# Designing a minibinder against a phage tail terminator-like protein

A proline sits in a loop at the foot of a strand, its ring offering a nonpolar ledge near a pair of oppositely charged side chains. This is part of our site on a phage tail terminator-like protein from Bradyrhizobium. A 76-residue helical minibinder faces it, mainly with helices 3 and 4.

Target: MPSKAVSDAFEARLQTWPNLTACPLVEINEVSPVQKPPYLEIEWPAAVEDRMSTGKPAVFRERGGARFIITVATNAAGWKAQVIAWADELRDLFRAQAFGGVETDEVSPAVIDERNREGTKFHVPFAVAYRYDVLK

Starting binder: DDLLEEFLERIREFKSPEELFRFMEDFFERYGDRFGFDDSDFAFSIAFLRSMKEREDFDTLRWFAERVLRKLRARQ

In silico complex, binder last:
Amino acid sequence: MPSKAVSDAFEARLQTWPNLTACPLVEINEVSPVQKPPYLEIEWPAAVEDRMSTGKPAVFRERGGARFIITVATNAAGWKAQVIAWADELRDLFRAQAFGGVETDEVSPAVIDERNREGTKFHVPFAVAYRYDVLK
Amino acid sequence: DDLLEEFLERIREFKSPEELFRFMEDFFERYGDRFGFDDSDFAFSIAFLRSMKEREDFDTLRWFAERVLRKLRARQ
């Protein structure tokens, strides 16, 4: 689980993406059968913290990854081109950036993988590695 | 380093997330000290790889495994 500061920083930066109205961020929950594509989700697959210095205050470093999932409807005209364009925009928004005390580095490719089809929905994931240092 | 190049080629050959994860887990255990992998990097890398395996996100799993090996190679 990321610290709240990290997840808040990611959401704040995401608010600068001009297509967030068309592809809104949704809360990841157990079930949401009524959510209609397109939409964006963020998962937090891993985060670890390490002490980087001695003394008090000490530097603590959080390292983690954010996983974005774009979901689109495959019955919408031009859905493949749209999801590719949105993935490129989001990957650019988060590649090698500094925001809210978070530093990001590499971003994974967003792959059109037919295994990610779910009925009339299609999921396109990509990942962002980050670090976050705090004094405590 | 010829060993890291061999491993980069091998991870492209795996056909399942489970096999690739086990390979990377074994790699960290056997070679972590040799390549100077600190405990924090190890813990994060394993946790992330395990999460991608559990999600069956093979593309992201492979990308991250390659990233680990390429970063180690860059430090040589």

All structures here are computed, and binding effects are estimated from them rather than measured. Each mutant is compared with the parent sequence, the best design up to that point. Residues belong to the binder unless marked as the target's.

## 1. What does F48→L + R55→W do?

On helix 3, F48 covers target P45, A46 and G65. R55 forms a salt bridge with target E43 and rests against target P45 and R67.

Prediction: The mutant binds far worse, with no reliable placement on the target. Losing an aromatic ring and a charge pair together may be too much, but their effects cannot be separated.

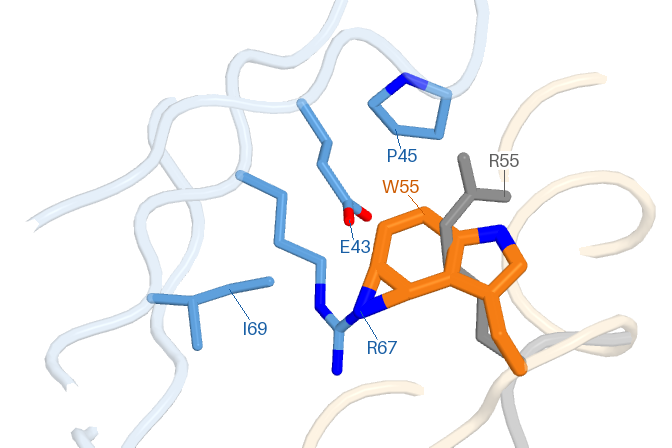
R55→W near target E43, P45, R67 and I69, with the old side chain gray, the new one orange and target residues blue. Throughout, dashed lines are the polar contacts of just the one model drawn; some don't hold up in repeat predictions, and the text doesn't count them.

## 2. How does F58→I + D59→F + K71→V fare?

All three lie on helix 4. F58 grazes target R115, D59 touches target V111 near the like-charged target D113, and K71 pairs with target D105.

Prediction: It underperforms badly in silico. No convincing complex emerges, so the lost salt bridge and the added nonpolar surface are only suspects.

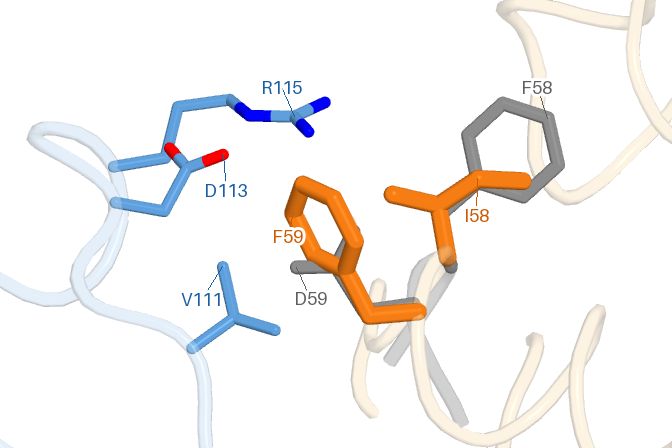
D59→F and F58→I beside target V111, D113 and R115.

## 3. What comes of D57→E?

D57, in the loop between helices 3 and 4, lies against target R67 and forms a salt bridge with it.

Prediction: The extra methylene is expected to hurt a great deal. E57 keeps the same interactions, and D38 even gains a salt bridge to target R63, so the contacts do not explain the drop.

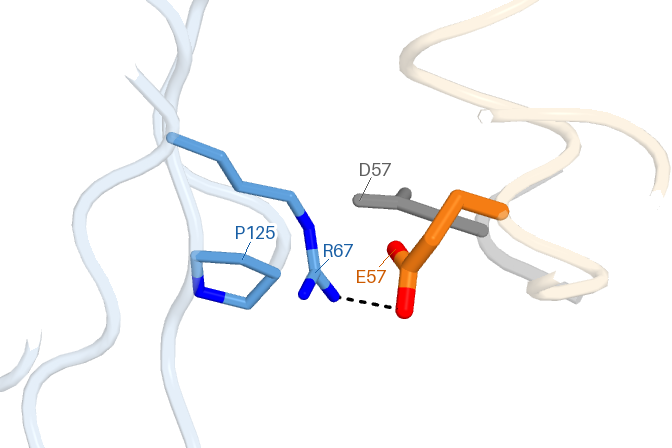
D57→E with target R67 and P125.

## 4. What about A47→Q + D59→H?

A47, on helix 3, only brushes target P45 and A46. D59 touches target V111, its negative charge close to target D113.

Prediction: This pair binds better and becomes the parent sequence. Q47 lies against target A46 and hydrogen-bonds to the backbone of target A47. H59 keeps the contact with target V111 and hydrogen-bonds to target D113. Either the new bonds or relief of charge repulsion could account for the gain.

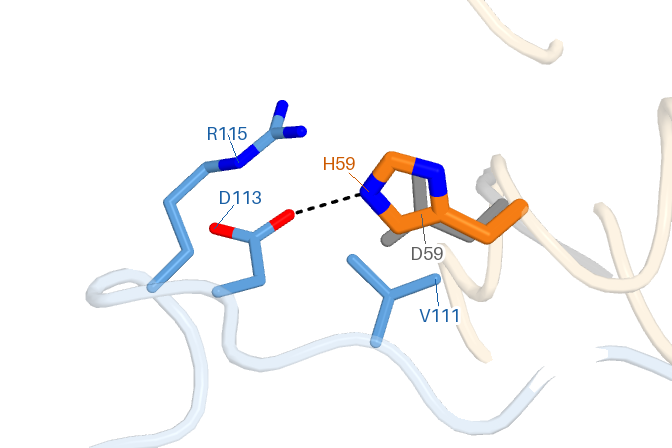
D59→H among target V111, D113 and R115.

## 5. How does F44→D change things?

F44 extends from helix 3 across target A46, V48, R63 and G64.

Prediction: Binding is much weaker, and the binder finds no dependable position. The small target alanine and glycine probably leave a shallow patch that suits a nonpolar side chain, whereas aspartate covers little and is costly to take out of water.

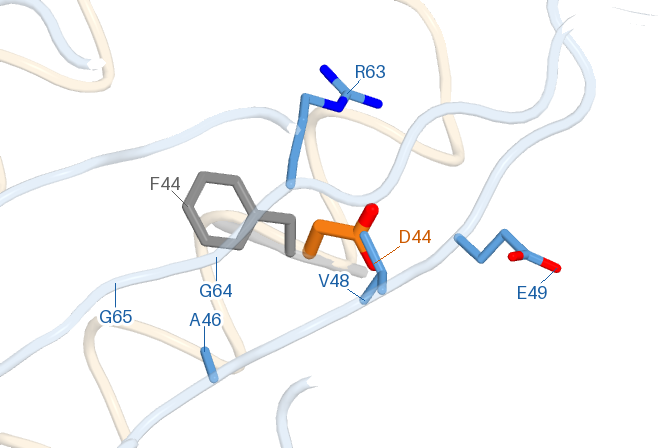
F44→D laid onto the earlier pose, with target A46, V48, R63, G64 and G65.

## 6. What follows from F44→W + M52→T + R70→L?

F44 occupies that same patch. M52, on helix 3, touches target P45 and R67, while R70 on helix 4 pairs with target E106.

Prediction: The combination sharply diminishes binding. W44 reaches only target V48 and G64, T52 hydrogen-bonds to target R67 but leaves target P45, and L70 makes no lasting contact. K71 picks up target E106, yet Q47 loses its backbone bond and F48 loses target A46. Helix 3 seems less well seated, though no single replacement can be blamed.

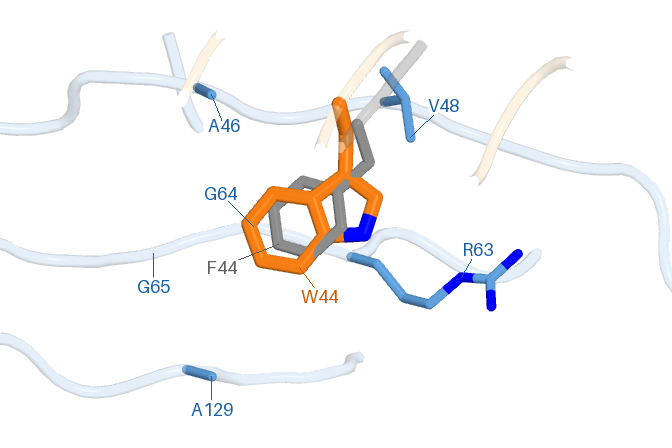
F44→W against target A46, V48, R63, G64 and G65.

## 7. Where does D41→E + F44→Q lead?

D41, early in helix 3, forms a salt bridge with target R63, which F44 also touches.

Prediction: The mutant binds far more weakly, with no trustworthy docking. Glutamate preserves the charge at 41, so the likelier cause is another polar side chain at 44.

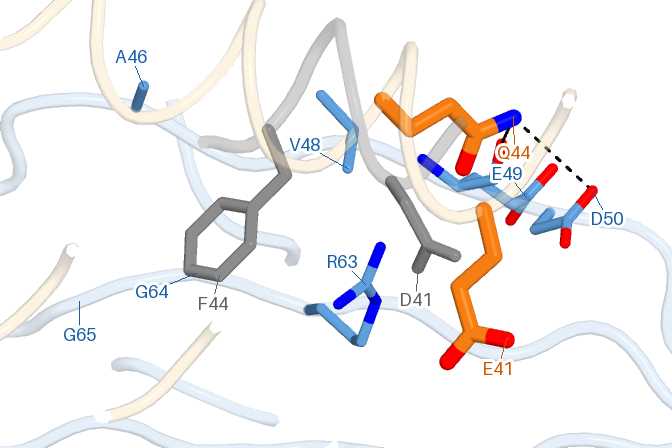
F44→Q and D41→E near target V48, D50, R63 and G64.

## 8. What is the effect of S51→I + W63→Q?

S51, on helix 3, sits against target P45. W63, on helix 4, spreads over target E106, V107, S108 and P109.

Prediction: These replacements are expected to hurt severely. The model cannot settle on a complex. Glutamine lacks tryptophan's broad face, and branched isoleucine might crowd the proline; either could be responsible.

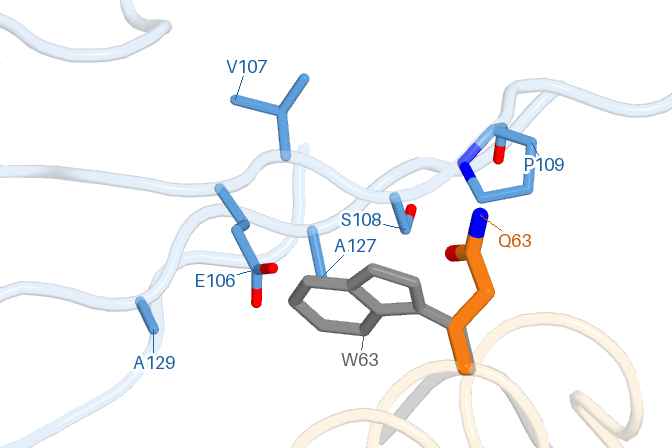
W63→Q laid onto the earlier pose, with target E106, V107, S108 and P109.

## 9. What happens with A43→R?

A43, on helix 3, scarcely reaches target V48.

Prediction: Arginine boosts binding, and this mutant is the new parent sequence. R43 lies along target V48 and forms a salt bridge with target D50, while D38 no longer sits close to that like charge. A long positive side chain appears to suit both the nonpolar valine and the acid beyond it.

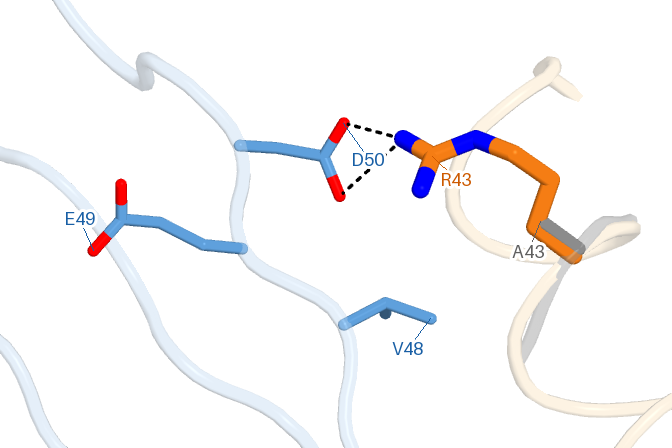
A43→R beside target V48, E49 and D50.

## 10. How does R55→K compare?

R55 rests against target E43 and R67, pairing with the first while sharing the second's positive charge.

Prediction: Lysine underperforms by a wide margin in silico. It keeps the salt bridge and the contact with target R67, losing only the close packing against target E43. That small difference hardly explains so large a drop.

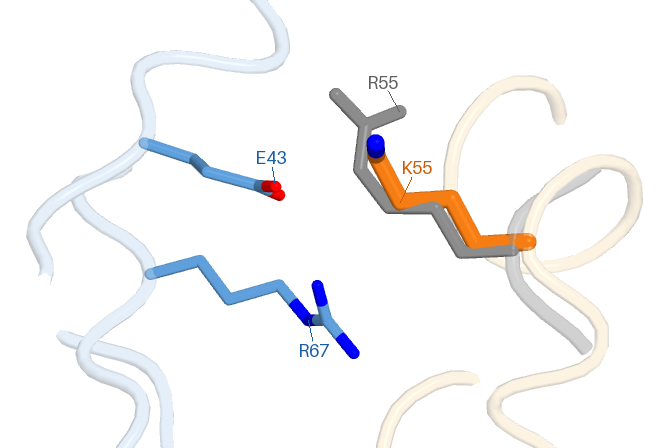
R55→K with target E43 and R67.

## 11. And R55→Q?

This replacement removes the charge that R55 presents to target E43 and R67.

Prediction: The mutant binds much worse. Q55 has no consistent partner and the binder shifts, suggesting that the salt bridge helps hold this end of helix 3 in place.

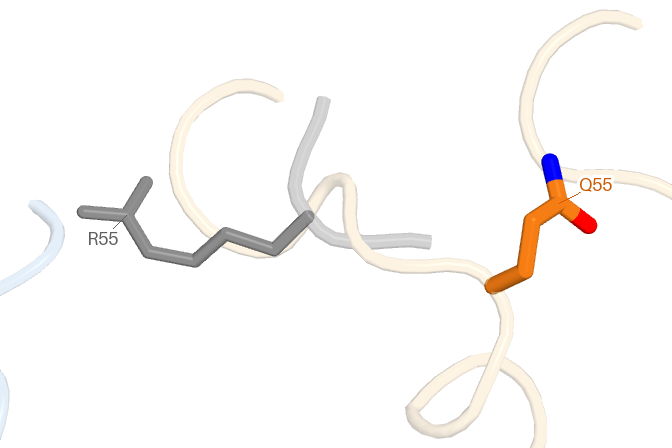
R55→Q, with the old binder laid onto the new pose and no target residue close enough to draw.

## 12. What does D41→E + R43→E + F44→I bring?

D41 pairs with target R63. R43 touches target V48 and pairs with target D50, and F44 covers the patch around target A46 and G64.

Prediction: Together they diminish binding. E41 only skims target R63. E43 still touches target V48 but has no salt bridge, and D38 is again near target D50. Since I44 keeps phenylalanine's partners and adds target A47, poorer charge matching is a plausible cause.

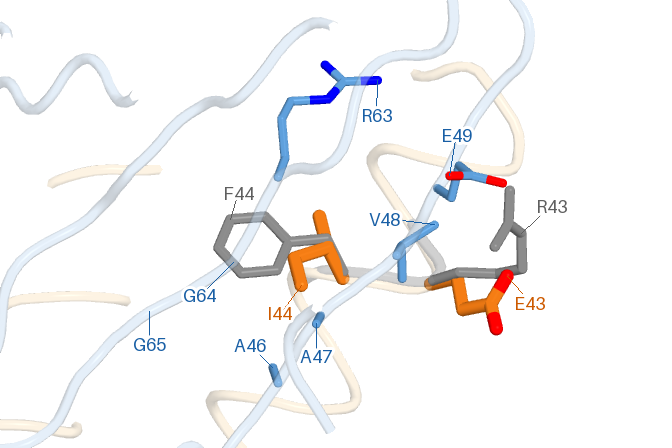
F44→I and R43→E with target A46, A47, V48, R63 and G64.

## 13. How does H59→A play out?

H59 touches target V111 and D113, hydrogen-bonding to the latter.

Prediction: Binding is about the same, and the parent sequence keeps histidine. A59 contacts only target V111, so the hydrogen bond seems dispensable. The gain in mutant 4 may owe more to Q47 or to removing the aspartate.

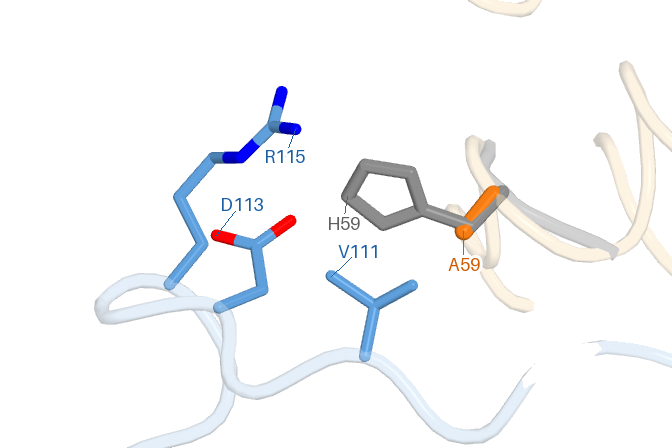
H59→A near target V111, D113 and R115.

## 14. What results from S40→G + R55→K + E66→R?

S40, near the start of helix 3, touches and hydrogen-bonds to target D50. R55 pairs with target E43, and E66 on helix 4 has no regular target partner.

Prediction: The mutant binds more tightly and takes over as the parent sequence. G40 lightly brushes target V48, D50 and R63, K55 keeps the salt bridge, and R66 makes no stable contact. Because R55→K alone fared poorly, G40, R66 or both presumably change its context. The contacts do not show how.

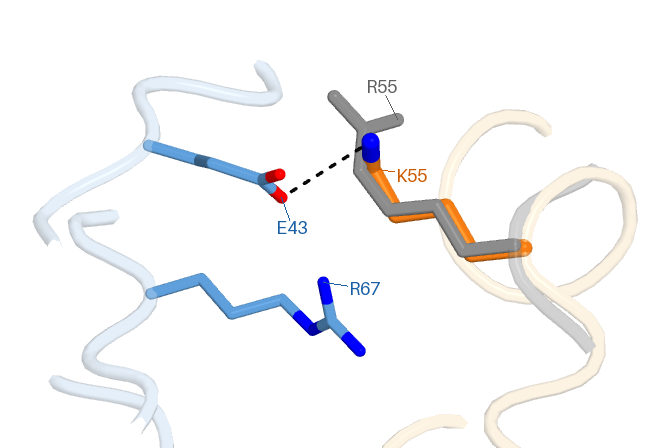
R55→K, as part of the triple mutant, with target E43 and R67.

## 15. What does D2→S + E54→R change?

Neither D2 on helix 1 nor E54 on helix 3 consistently touches the target.

Prediction: It binds far worse. S2 remains out of contact, but R54 pairs with target E43, close to the positive target R67, and K55 loses its salt bridge. New contacts from E56 to target R67 and N116, and from F58 to target R115, apparently fail to compensate.

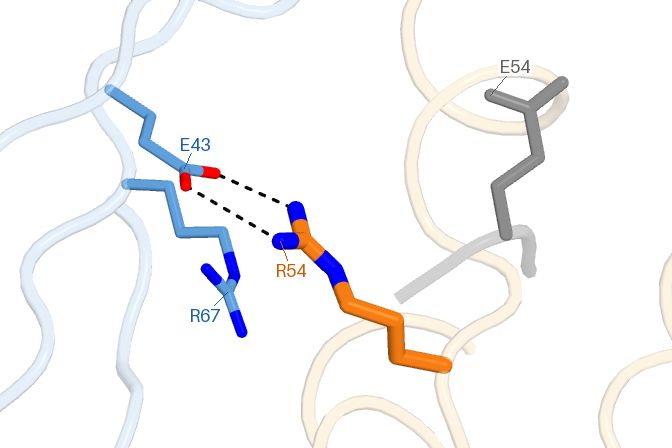
E54→R near target E43 and R67, with the old binder laid onto the new pose.

## 16. How about E6→R + K15→E + E54→R?

E6 on helix 1, K15 in a loop and E54 all lack persistent target contacts.

Prediction: This set is expected to hurt greatly. R6 stays clear of the target, and E15 makes a backbone-mediated hydrogen bond with target R115. R54 again takes target E43 from K55, while E56 pairs with target R67 and D38 loses target R63. The repeated pattern implicates R54, though it is never tested alone.

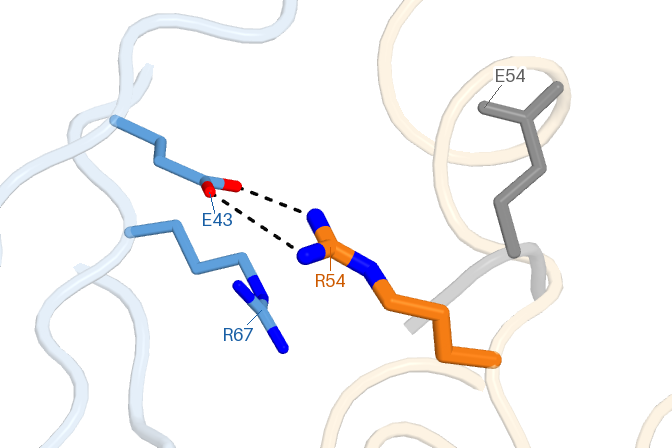
E54→R in the triple mutant beside target E43 and R67, with the old binder laid onto the new pose.

## 17. What does D41→E do by itself?

D41 holds its salt bridge to target R63.

Prediction: Binding is essentially unchanged, and the parent sequence stays. E41 makes the same bridge, which points further toward the other replacements as the trouble in mutants 7 and 12.

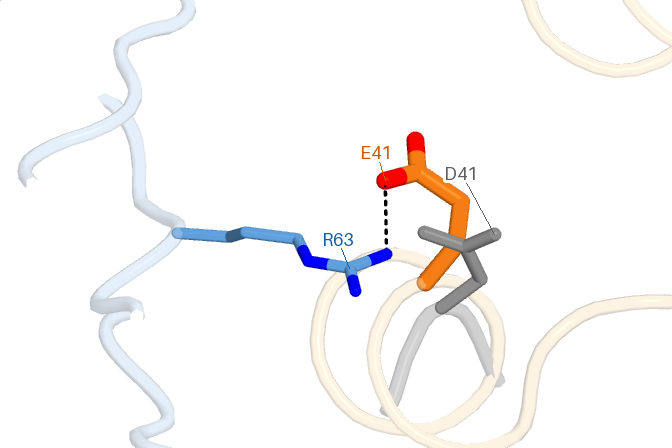
D41→E with target R63.

## The best design

Mutant 14 is the overall best, carrying S40→G + A43→R + A47→Q + R55→K + D59→H + E66→R. It is predicted to bind far better than the starting binder, with a confidently modelled interface.

Final binder: DDLLEEFLERIREFKSPEELFRFMEDFFERYGDRFGFDDGDFRFSIQFLRSMKEKEDFHTLRWFARRVLRKLRARQ

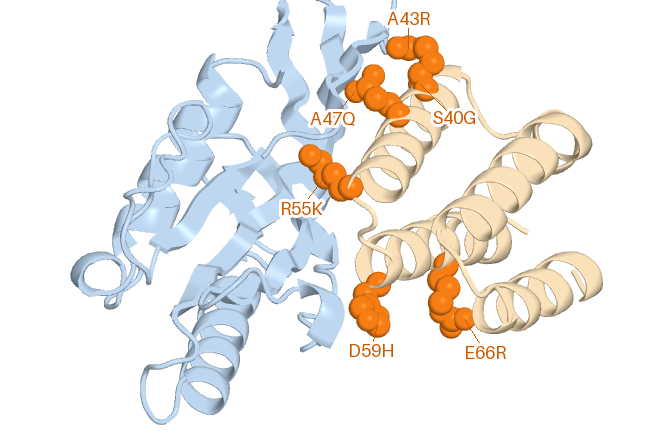
The final complex, with the target pale blue, the binder pale orange and side chains that differ from the start as orange spheres.

## What this target wants

The predictions favor a nonpolar center on helix 3, with F44 and F48 covering the target's P45, A46, V48, G64 and G65. They also favor keeping S51 and M52 against target P45, Q47 bonded to the strand's backbone, and W63 over target E106 to P109, although these are changed only alongside other residues.

Around that center, they favor matched charges: arginine at 43 for target D50, either acid at 41 for target R63, and aspartate at 57 for target R67. Position 55 needs a positive side chain for target E43, with lysine succeeding only alongside G40 and R66. Position 59 accepts histidine or alanine.

The changes to avoid are polar residues at 44, glutamine at 55, glutamate at 57 and probably arginine at 54. Even a replacement that keeps its charge and its salt bridge can be predicted to bind much worse.